# Mutating a minibinder against a DUF305 protein

The target is a DUF305 domain-containing protein from Pseudomonadota.

Target sequence: MAAMMKMHPAMMQGMMAKDPDVAFACGMIAHHQGAIDMAEVELKYGDNDEAKKMAQTTIDAQTKEIGEFKQWLETNAK

Starting binder: PSPRGRRAARRFRDFKERAVREIRSLVERILRKKGPSYRPIVDRFLDVFVYVLVIALILERAAERDIIPEDEDVESLFEAYREIKDALEELAR

Folding the sequences together gives this model.
Amino acid sequence: MAAMMKMHPAMMQGMMAKDPDVAFACGMIAHHQGAIDMAEVELKYGDNDEAKKMAQTTIDAQTKEIGEFKQWLETNAK
Amino acid sequence: PSPRGRRAARRFRDFKERAVREIRSLVERILRKKGPSYRPIVDRFLDVFVYVLVIALILERAAERDIIPEDEDVESLFEAYREIKDALEELAR
Repeated sequence: MAAMMKMHPAMMQGMMAKDPDVAFACGMIAHHQGAIDMAEVELKYGDNDEAKKMAQTTIDAQTKEIGEFKQWLETNAK
Repeated sequence: PSPRGRRAARRFRDFKERAVREIRSLVERILRKKGPSYRPIVDRFLDVFVYVLVIALILERAAERDIIPEDEDVESLFEAYREIKDALEELAR
């Protein structure tokens, strides 16, 4: 949780990008980081095992998607 | 819940109420000063801000069960809020 909630300055700047595709990718990364942070808090502080299982699934899937968005940005955003 | 749990839960509730007021004020100022074309940019930050509110709610409910959130987790929540607030303040300039 501690590191996942922080917004990196480059991410903040990317969310304001004029290129709509870059803004989308950066926005999706930020969106997924927030969902992962929320899911990690649920794992640690929640009180329902089924919800925690869903939280873990969310973390795994969205971590992979963040990697894909970042890779796209490296190729397509200057 | 214990007095410590109630006090911790109250801290998260008060934080949420204050954060909503502060962010609402910033958004209104941005749209007034910069115009409606800034709405899509503002909305992207609000999507992330919702996660701050949900996390604070989860911590509030844990505190109500006398599961006191660790200091590191509380500080991370407040830091995430400060980063969003700072970004919106920059947009409002």

Every structure and every effect on binding described here is computed by a predictive model rather than measured.

1. What does R44W+E83V do to the starting binder, our first reference? Its Arg44 lies against the target's Met15 and hydrogen-bonds to that residue's backbone, while Glu83 grazes target Met5, Met7 and Met12. The pair is predicted to be tolerated, with no real change, and is not kept. Trp44 moves to target His8 and Ala30, and Val83 meets Met5, so new contacts may simply offset lost ones.

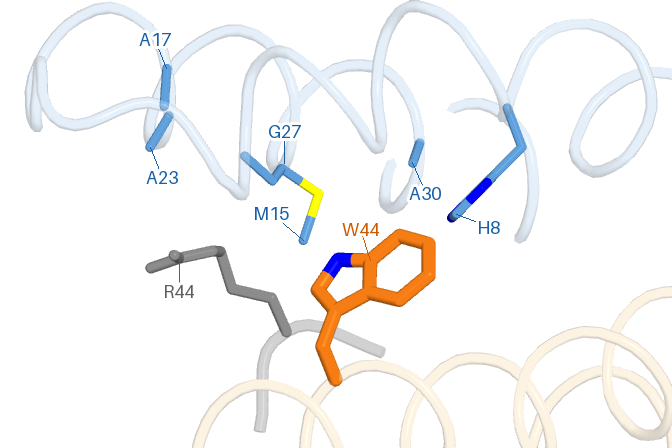
R44W near target His8, Met15 and Ala30, with the old side chain gray, the new one orange and target residues blue. Here and below, any dashes link polar atoms that lie close in one sampled model; the discussion ignores those that don't recur across predictions.

2. How does V48I+R65Y fare? Binder Val48 touches target Met7 and Ala30, and Arg65 forms a salt bridge with target Asp47 and a hydrogen bond to the Tyr45 backbone. Predicted affinity decreases. Ile48 keeps the same partners, but Tyr65 finds no stable contact, making the lost arginine interactions the likelier cause.

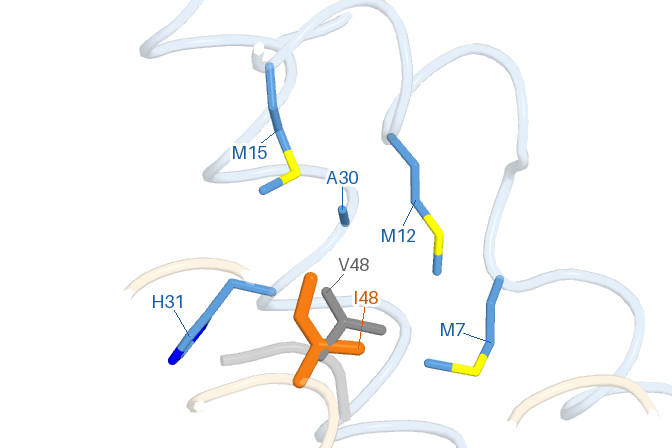
V48I among target Met7, Met12, Met15 and Ala30.

3. What about V48A+E83K? This step changes the binder's valine beside target Met7 and Ala30, and its glutamate at the fringe of the interface. The result is a predicted loss. Ala48 only brushes target Met4, Lys83 meets Met5, and binder Arg44 and Phe45 lose interactions with Met15. Alanine may be too small to fill this hydrophobic site.

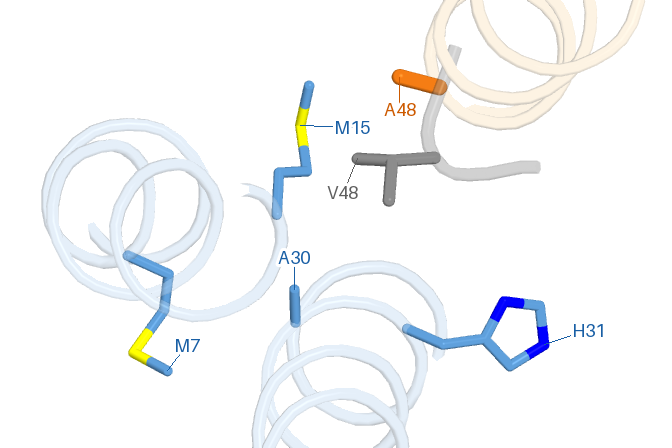
V48A with target Met7, Met15, Ala30 and His31.

4. What happens with Y51F+A87F? Binder Tyr51 rests on target His31, Gly34, Ala35 and Met38 and hydrogen-bonds to the histidine, while Ala87 hardly reaches Met12. Predicted affinity increases, and this becomes the reference. Phe51 keeps the packing without the hydrogen bond, and Phe87 covers target Met12, Gln13 and Met16. Burying those flexible, greasy methionines is a plausible benefit, though the two mutations cannot be separated.

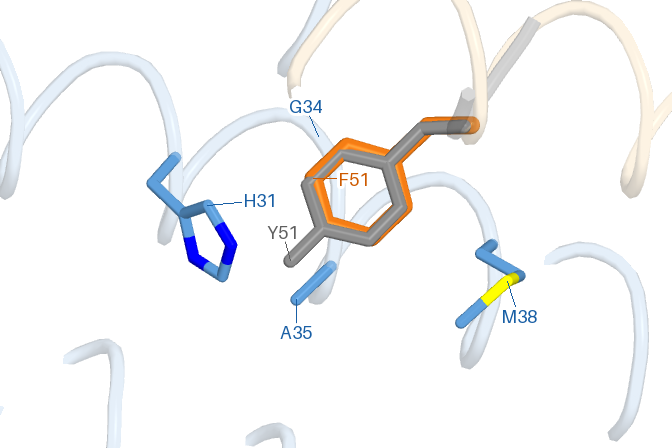
Y51F beside target His31, Gly34, Ala35 and Met38.

5. Where does R65K+L77V lead? Binder Arg65 engages both Asp47 and the Tyr45 backbone of the target, and Leu77 just skims Met1. The variant comes out behind in the prediction. Lys65 keeps the salt bridge but not the hydrogen bond, Val77 has no lasting contact, and binder Ile58 and Leu59 lose some packing. Arginine's branched head may bridge two partners in a way lysine cannot.

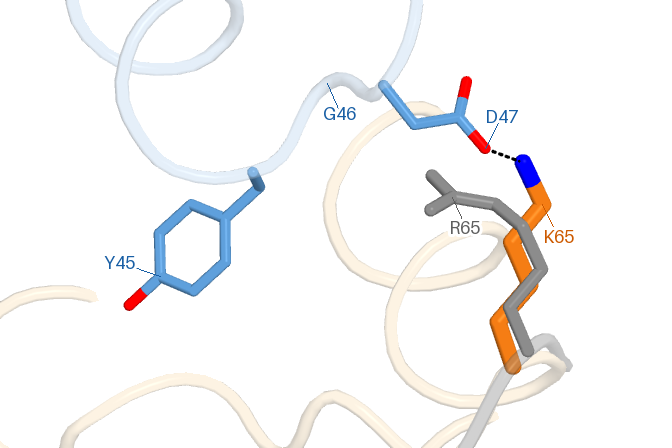
R65K next to target Tyr45, Gly46 and Asp47.

6. How does the binder respond to V48L+E83P? Val48 still sits on target Met7 and Ala30, and Glu83 lies loosely near Met7 and Met12. There is a predicted gain, and both mutations join the reference. Leu48 reaches target Met12 and Met15 as well as Ala30, and Pro83 meets Met12. Binder Ile41 and Ile84 also settle onto the methionines, although Arg44 gives up its hydrogen bond. Fuller hydrophobic cover probably outweighs that bond.

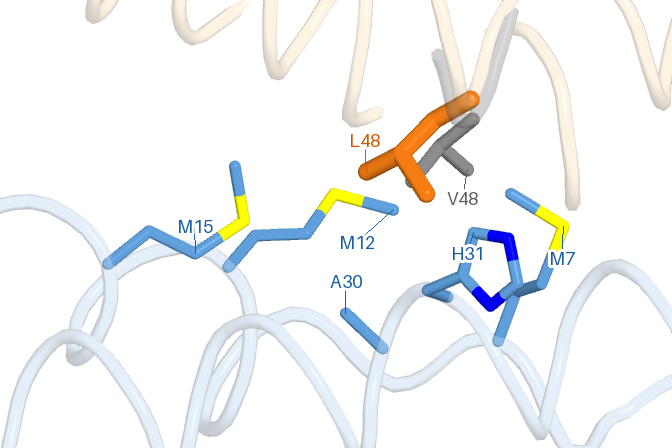
V48L among target Met7, Met12, Met15 and Ala30.

7. What is the effect of I41Y+E90M? Binder Ile41 now touches target Met15 and Met16, whereas Glu90 has no regular partner. The pair is predicted to be damaging. Tyr41 holds only Met16, Met90 barely reaches Gln13, and binder Phe87 leaves target Pro9. Arg44 regains its hydrogen bond, apparently too little to make up for the packing.

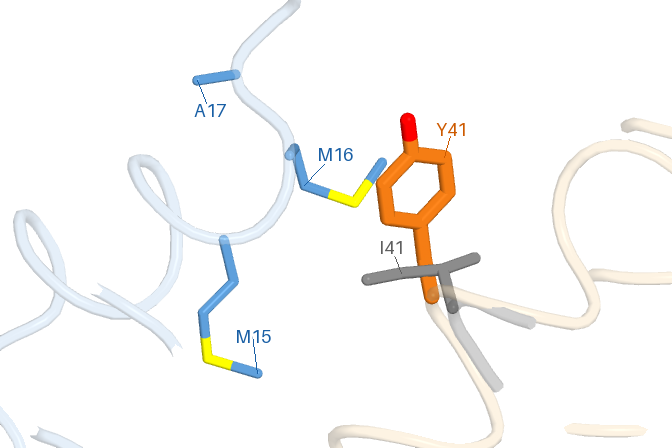
I41Y near target Met15, Met16 and Ala17.

8. And I41Y+S76A? The same binder isoleucine changes, this time with Ser76, which lies against target Met4 and Met5. Predicted affinity decreases. Tyr41 again misses Met15, Ala76 only grazes Met1, and binder Ile84 and Phe87 lose contacts. Two losses sharing Tyr41 suggest that a flat ring fits here less well than isoleucine, though it is never tested alone.

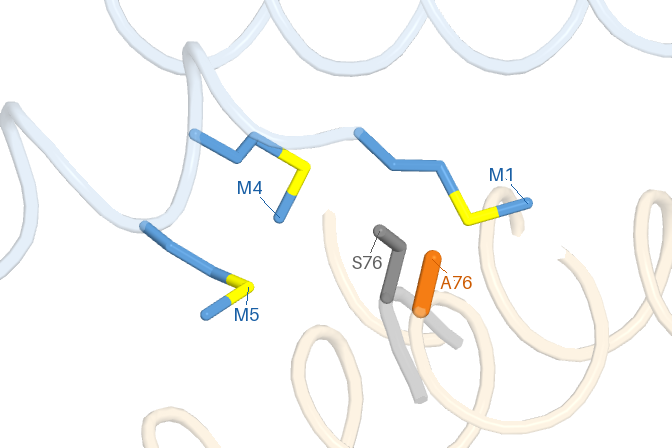
S76A with target Met1, Met4 and Met5.

9. What comes of A62Y+R65A? Binder Ala62 sits against target Tyr45, and Arg65 binds that residue's backbone and Asp47. The predicted loss is large. The model cannot place the binder with confidence, so there are no new contacts to read. A bulky ring may crowd Tyr45 just as alanine removes the neighbouring polar anchor.

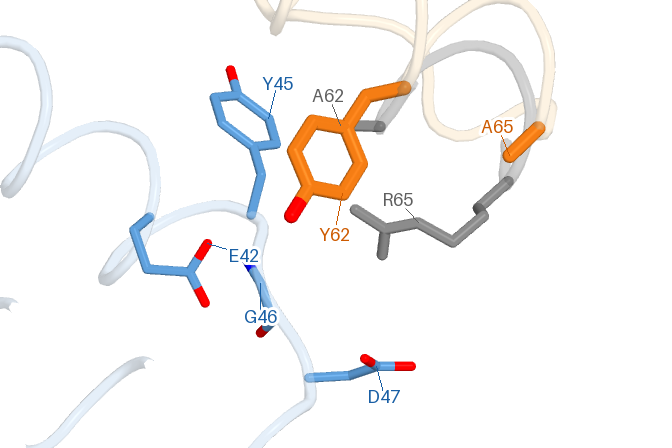
A62Y and R65A around target Glu42, Tyr45 and Asp47.

10. How does F51Y+S76K turn out? Binder Phe51 covers target His31, Gly34, Ala35 and Met38, and Ser76 touches Met4 and Met5. It comes out far behind in the prediction. Tyr51 hydrogen-bonds to His31, but Lys76 scarcely touches the target, and the binder shifts, drawing Leu48 off Met12 and Met15. Tyrosine sat here in the starting binder too, so the long, charged lysine may share the blame.

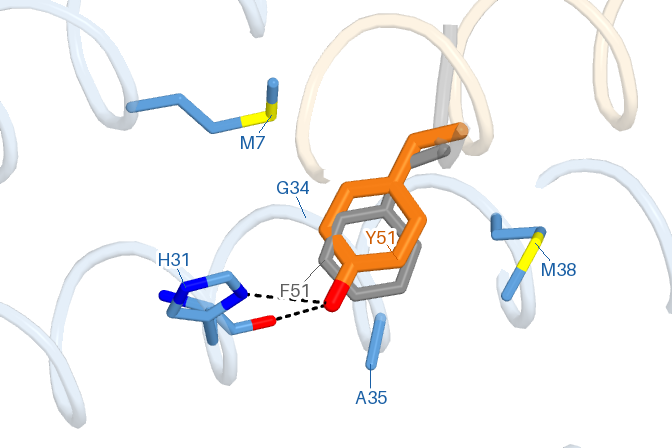
F51Y beside target His31, Gly34, Ala35 and Met38.

11. What does F45Y+L48G bring? Binder Phe45 and Leu48 both rest on target Met12 and Met15, and the leucine also reaches Ala30. Predicted affinity decreases. Neither replacement makes more than a glancing contact, the binder moves, and its Ile41 leaves Met15 and Met16. Glycine probably leaves a cavity and may also loosen the helix.

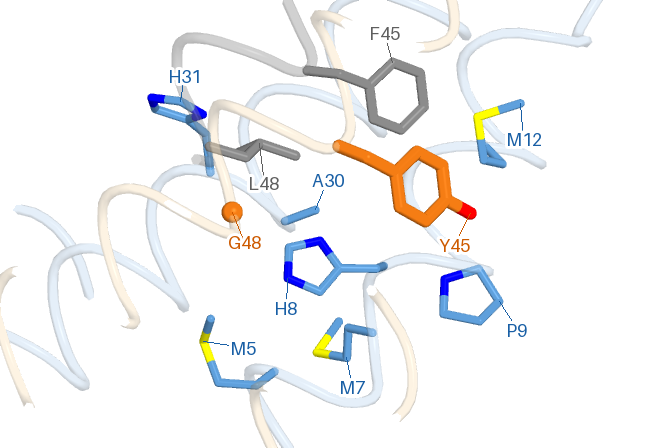
L48G and F45Y near target Met7, Met12 and Ala30.

12. What follows from L48N+E70Q? Binder Leu48 sits among target Met12, Met15 and Ala30, while Glu70, in a loop, forms a salt bridge with target Lys44 and a backbone hydrogen bond to Tyr45. The pair is predicted to be very damaging. Asn48 touches only Met11, and Gln70 keeps the backbone bond but trades the salt bridge for a hydrogen bond. A polar amide among methionines and a lost charge pair could both cost binding.

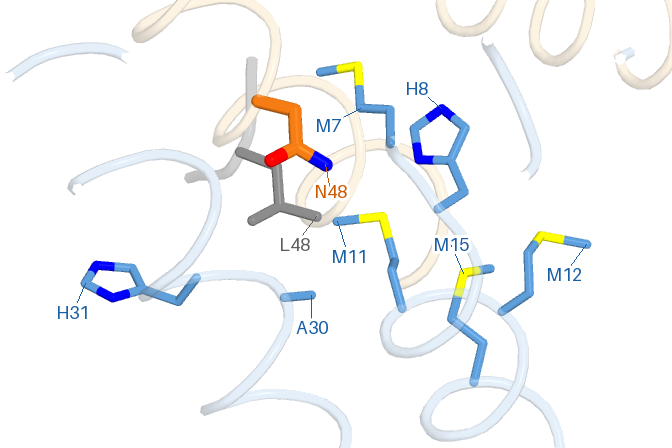
L48N among target Met11, Met12, Met15 and Ala30.

13. What about P40G+A80S? Binder Pro40, in the second helix, has no consistent contact with the target, and Ala80, in the third, barely meets Met7. The variant comes out ahead in the prediction and becomes the reference. Gly40 stays clear of the target, and Ser80 only skims Met5, Met7 and Asp37. The contacts do not explain the gain.

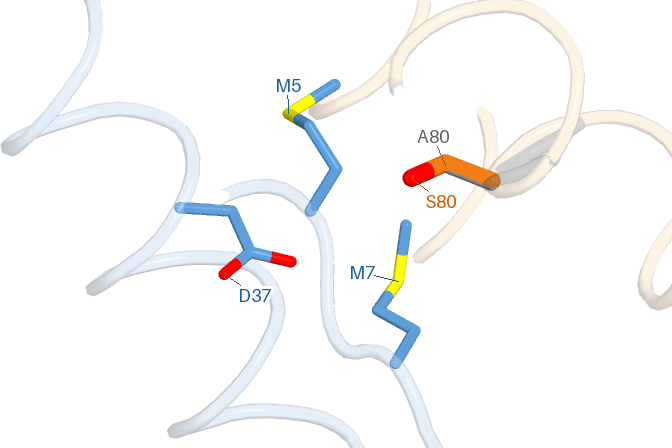
A80S with target Met5, Met7 and Asp37.

14. How does F51N+S80W compare? Binder Phe51 spans the target helix from His31 to Met38, whereas Ser80 makes only light contact. Predicted affinity decreases sharply. Asn51 keeps just Gly34 and Met38. Trp80 lies on Gly34 and Asp37 and hydrogen-bonds to the aspartate, but binder Leu48 loses target Met12. The new ring seems unable to stand in for the one removed.

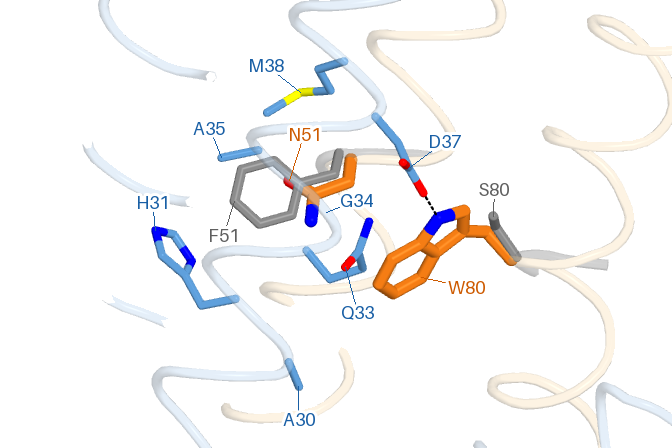
F51N and S80W near target His31, Gly34, Asp37 and Met38.

15. What happens with F51L+I55V? Binder Phe51 lies over target His31, Gly34, Ala35 and Met38, and Ile55, a turn along, touches Asp37, Met38 and Val41. This is a predicted loss. Leu51 gives up His31 and Ala35, and Val55 gives up Asp37. Both remain hydrophobic, so size and shape probably matter too: the target's small Gly34 and Ala35 leave room for a broad ring.

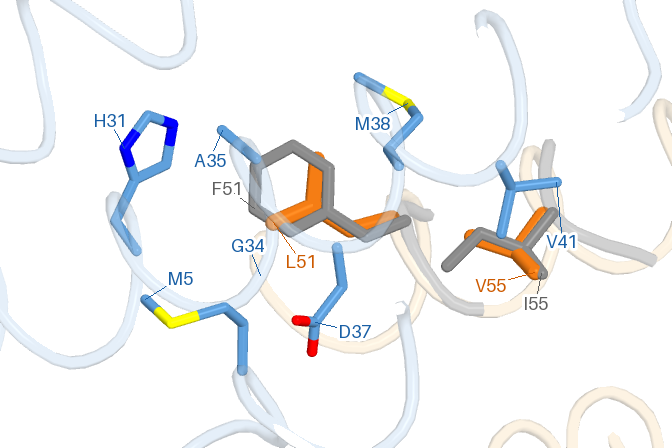
F51L and I55V along target His31, Gly34, Asp37, Met38 and Val41.

16. Where does L59W+A62N take the design? Binder Leu59 touches target Val41 and Tyr45, and Ala62 also meets Tyr45. It falls far behind in the prediction. Trp59 contacts Met4 and Val41 but not Tyr45, Asn62 hardly touches the tyrosine, and binder Ile58 loses Val41, Glu42 and Tyr45. The larger side chains probably prise this snug patch apart.

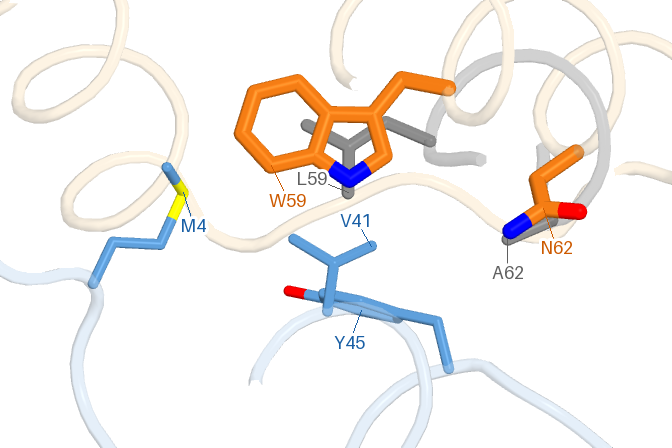
L59W and A62N near target Met4, Val41 and Tyr45.

17. What does F45Y+L48V do? Binder Phe45 touches target Met12 and Met15, and Leu48 now reaches both of these plus Met7 and Ala30. Predicted affinity decreases. Tyr45 keeps Met12 and hydrogen-bonds to its backbone, but Val48 holds only Met7. Both lose Met15, as does binder Ile41, which again suggests that covering methionines counts for more than an extra hydrogen bond.

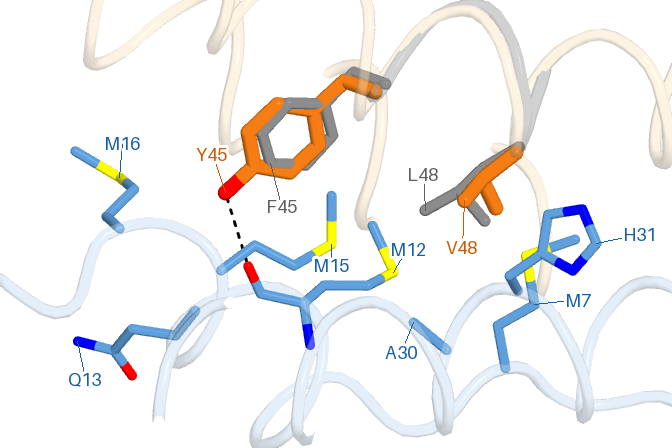
L48V and F45Y among target Met7, Met12, Met15 and Ala30.

18. How does I55F+L77F fare? Binder Ile55 fits against target Asp37, Met38 and Val41, while Leu77 only brushes Met5. A large predicted loss follows. Phe55 keeps Val41 but swaps Asp37 and Met38 for Met4, and Phe77 stays as marginal as the leucine was. The ring at position 55 is the likelier problem, perhaps too bulky for the space isoleucine fills.

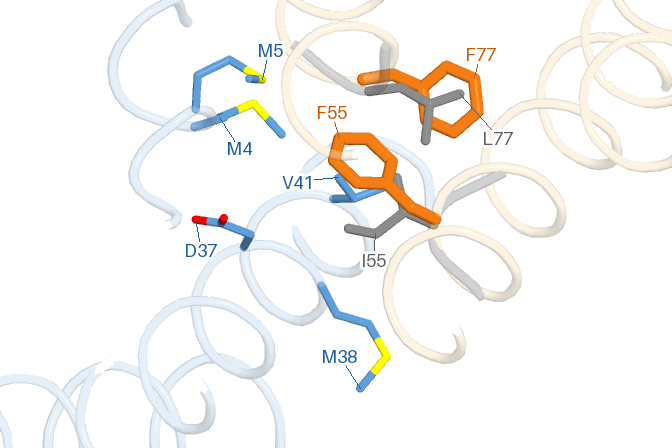
I55F and L77F with target Met4, Met5, Asp37, Met38 and Val41.

19. And R44L+F51N? Binder Arg44 lies against target Met15, and Phe51 covers His31, Gly34, Ala35 and Met38. The pair is predicted to be strongly damaging. Leu44 preserves the Met15 contact, but Asn51 again loses His31 and Ala35, and binder Ile58 and Phe87 shed contacts. As in step 14, the missing ring is the most plausible cause.

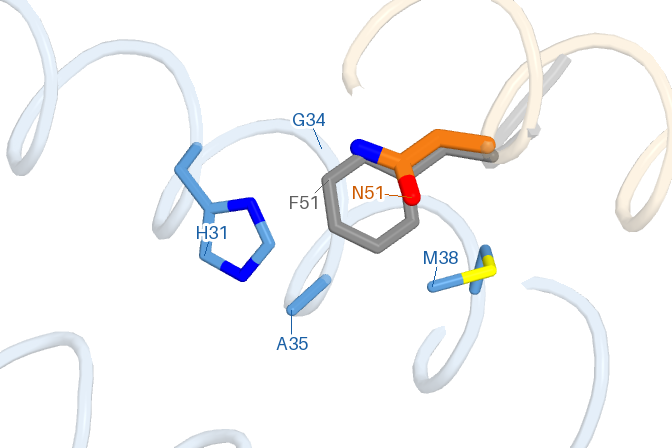
F51N beside target His31, Gly34, Ala35 and Met38.

The best design overall is the reference from step 13, which carries P40G+V48L+Y51F+A80S+E83P+A87F. Its predicted affinity is far higher than that of the starting binder, and its interface is modelled with confidence.

Final binder: PSPRGRRAARRFRDFKERAVREIRSLVERILRKKGPSYRGIVDRFLDLFVFVLVIALILERAAERDIIPEDEDVESLFESYRPIKDFLEELAR

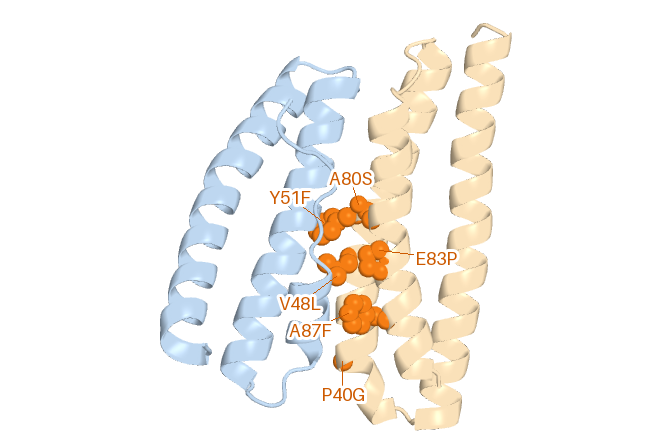
The final complex, with the target pale blue, the binder pale orange and side chains that differ from the start as orange spheres.

So what does this target want? Since mutations came in pairs, single preferences are inferences, but the predictions favor broad hydrophobic cover of its Met12, Met15 and Met16. Binder Ile41, Phe45, Leu48 and Phe87 supply most of it, helped by Pro83, Ile84 and Leu91. Along the target helix from His31 to Tyr45, they favor a phenylalanine at binder position 51, medium aliphatic side chains at 55, 58 and 59, and a small alanine at 62. At the far end they favor charge pairs, with binder Arg65 facing target Asp47, and binder Glu70 and Asp73 facing Lys44.

The predictions weigh against small or polar residues at binder position 48, losing the ring at 51, adding bulk at 41, 55, 59 or 62, and replacing Arg65 or Ser76. They also disfavor gaining a hydrogen bond at the expense of hydrophobic packing.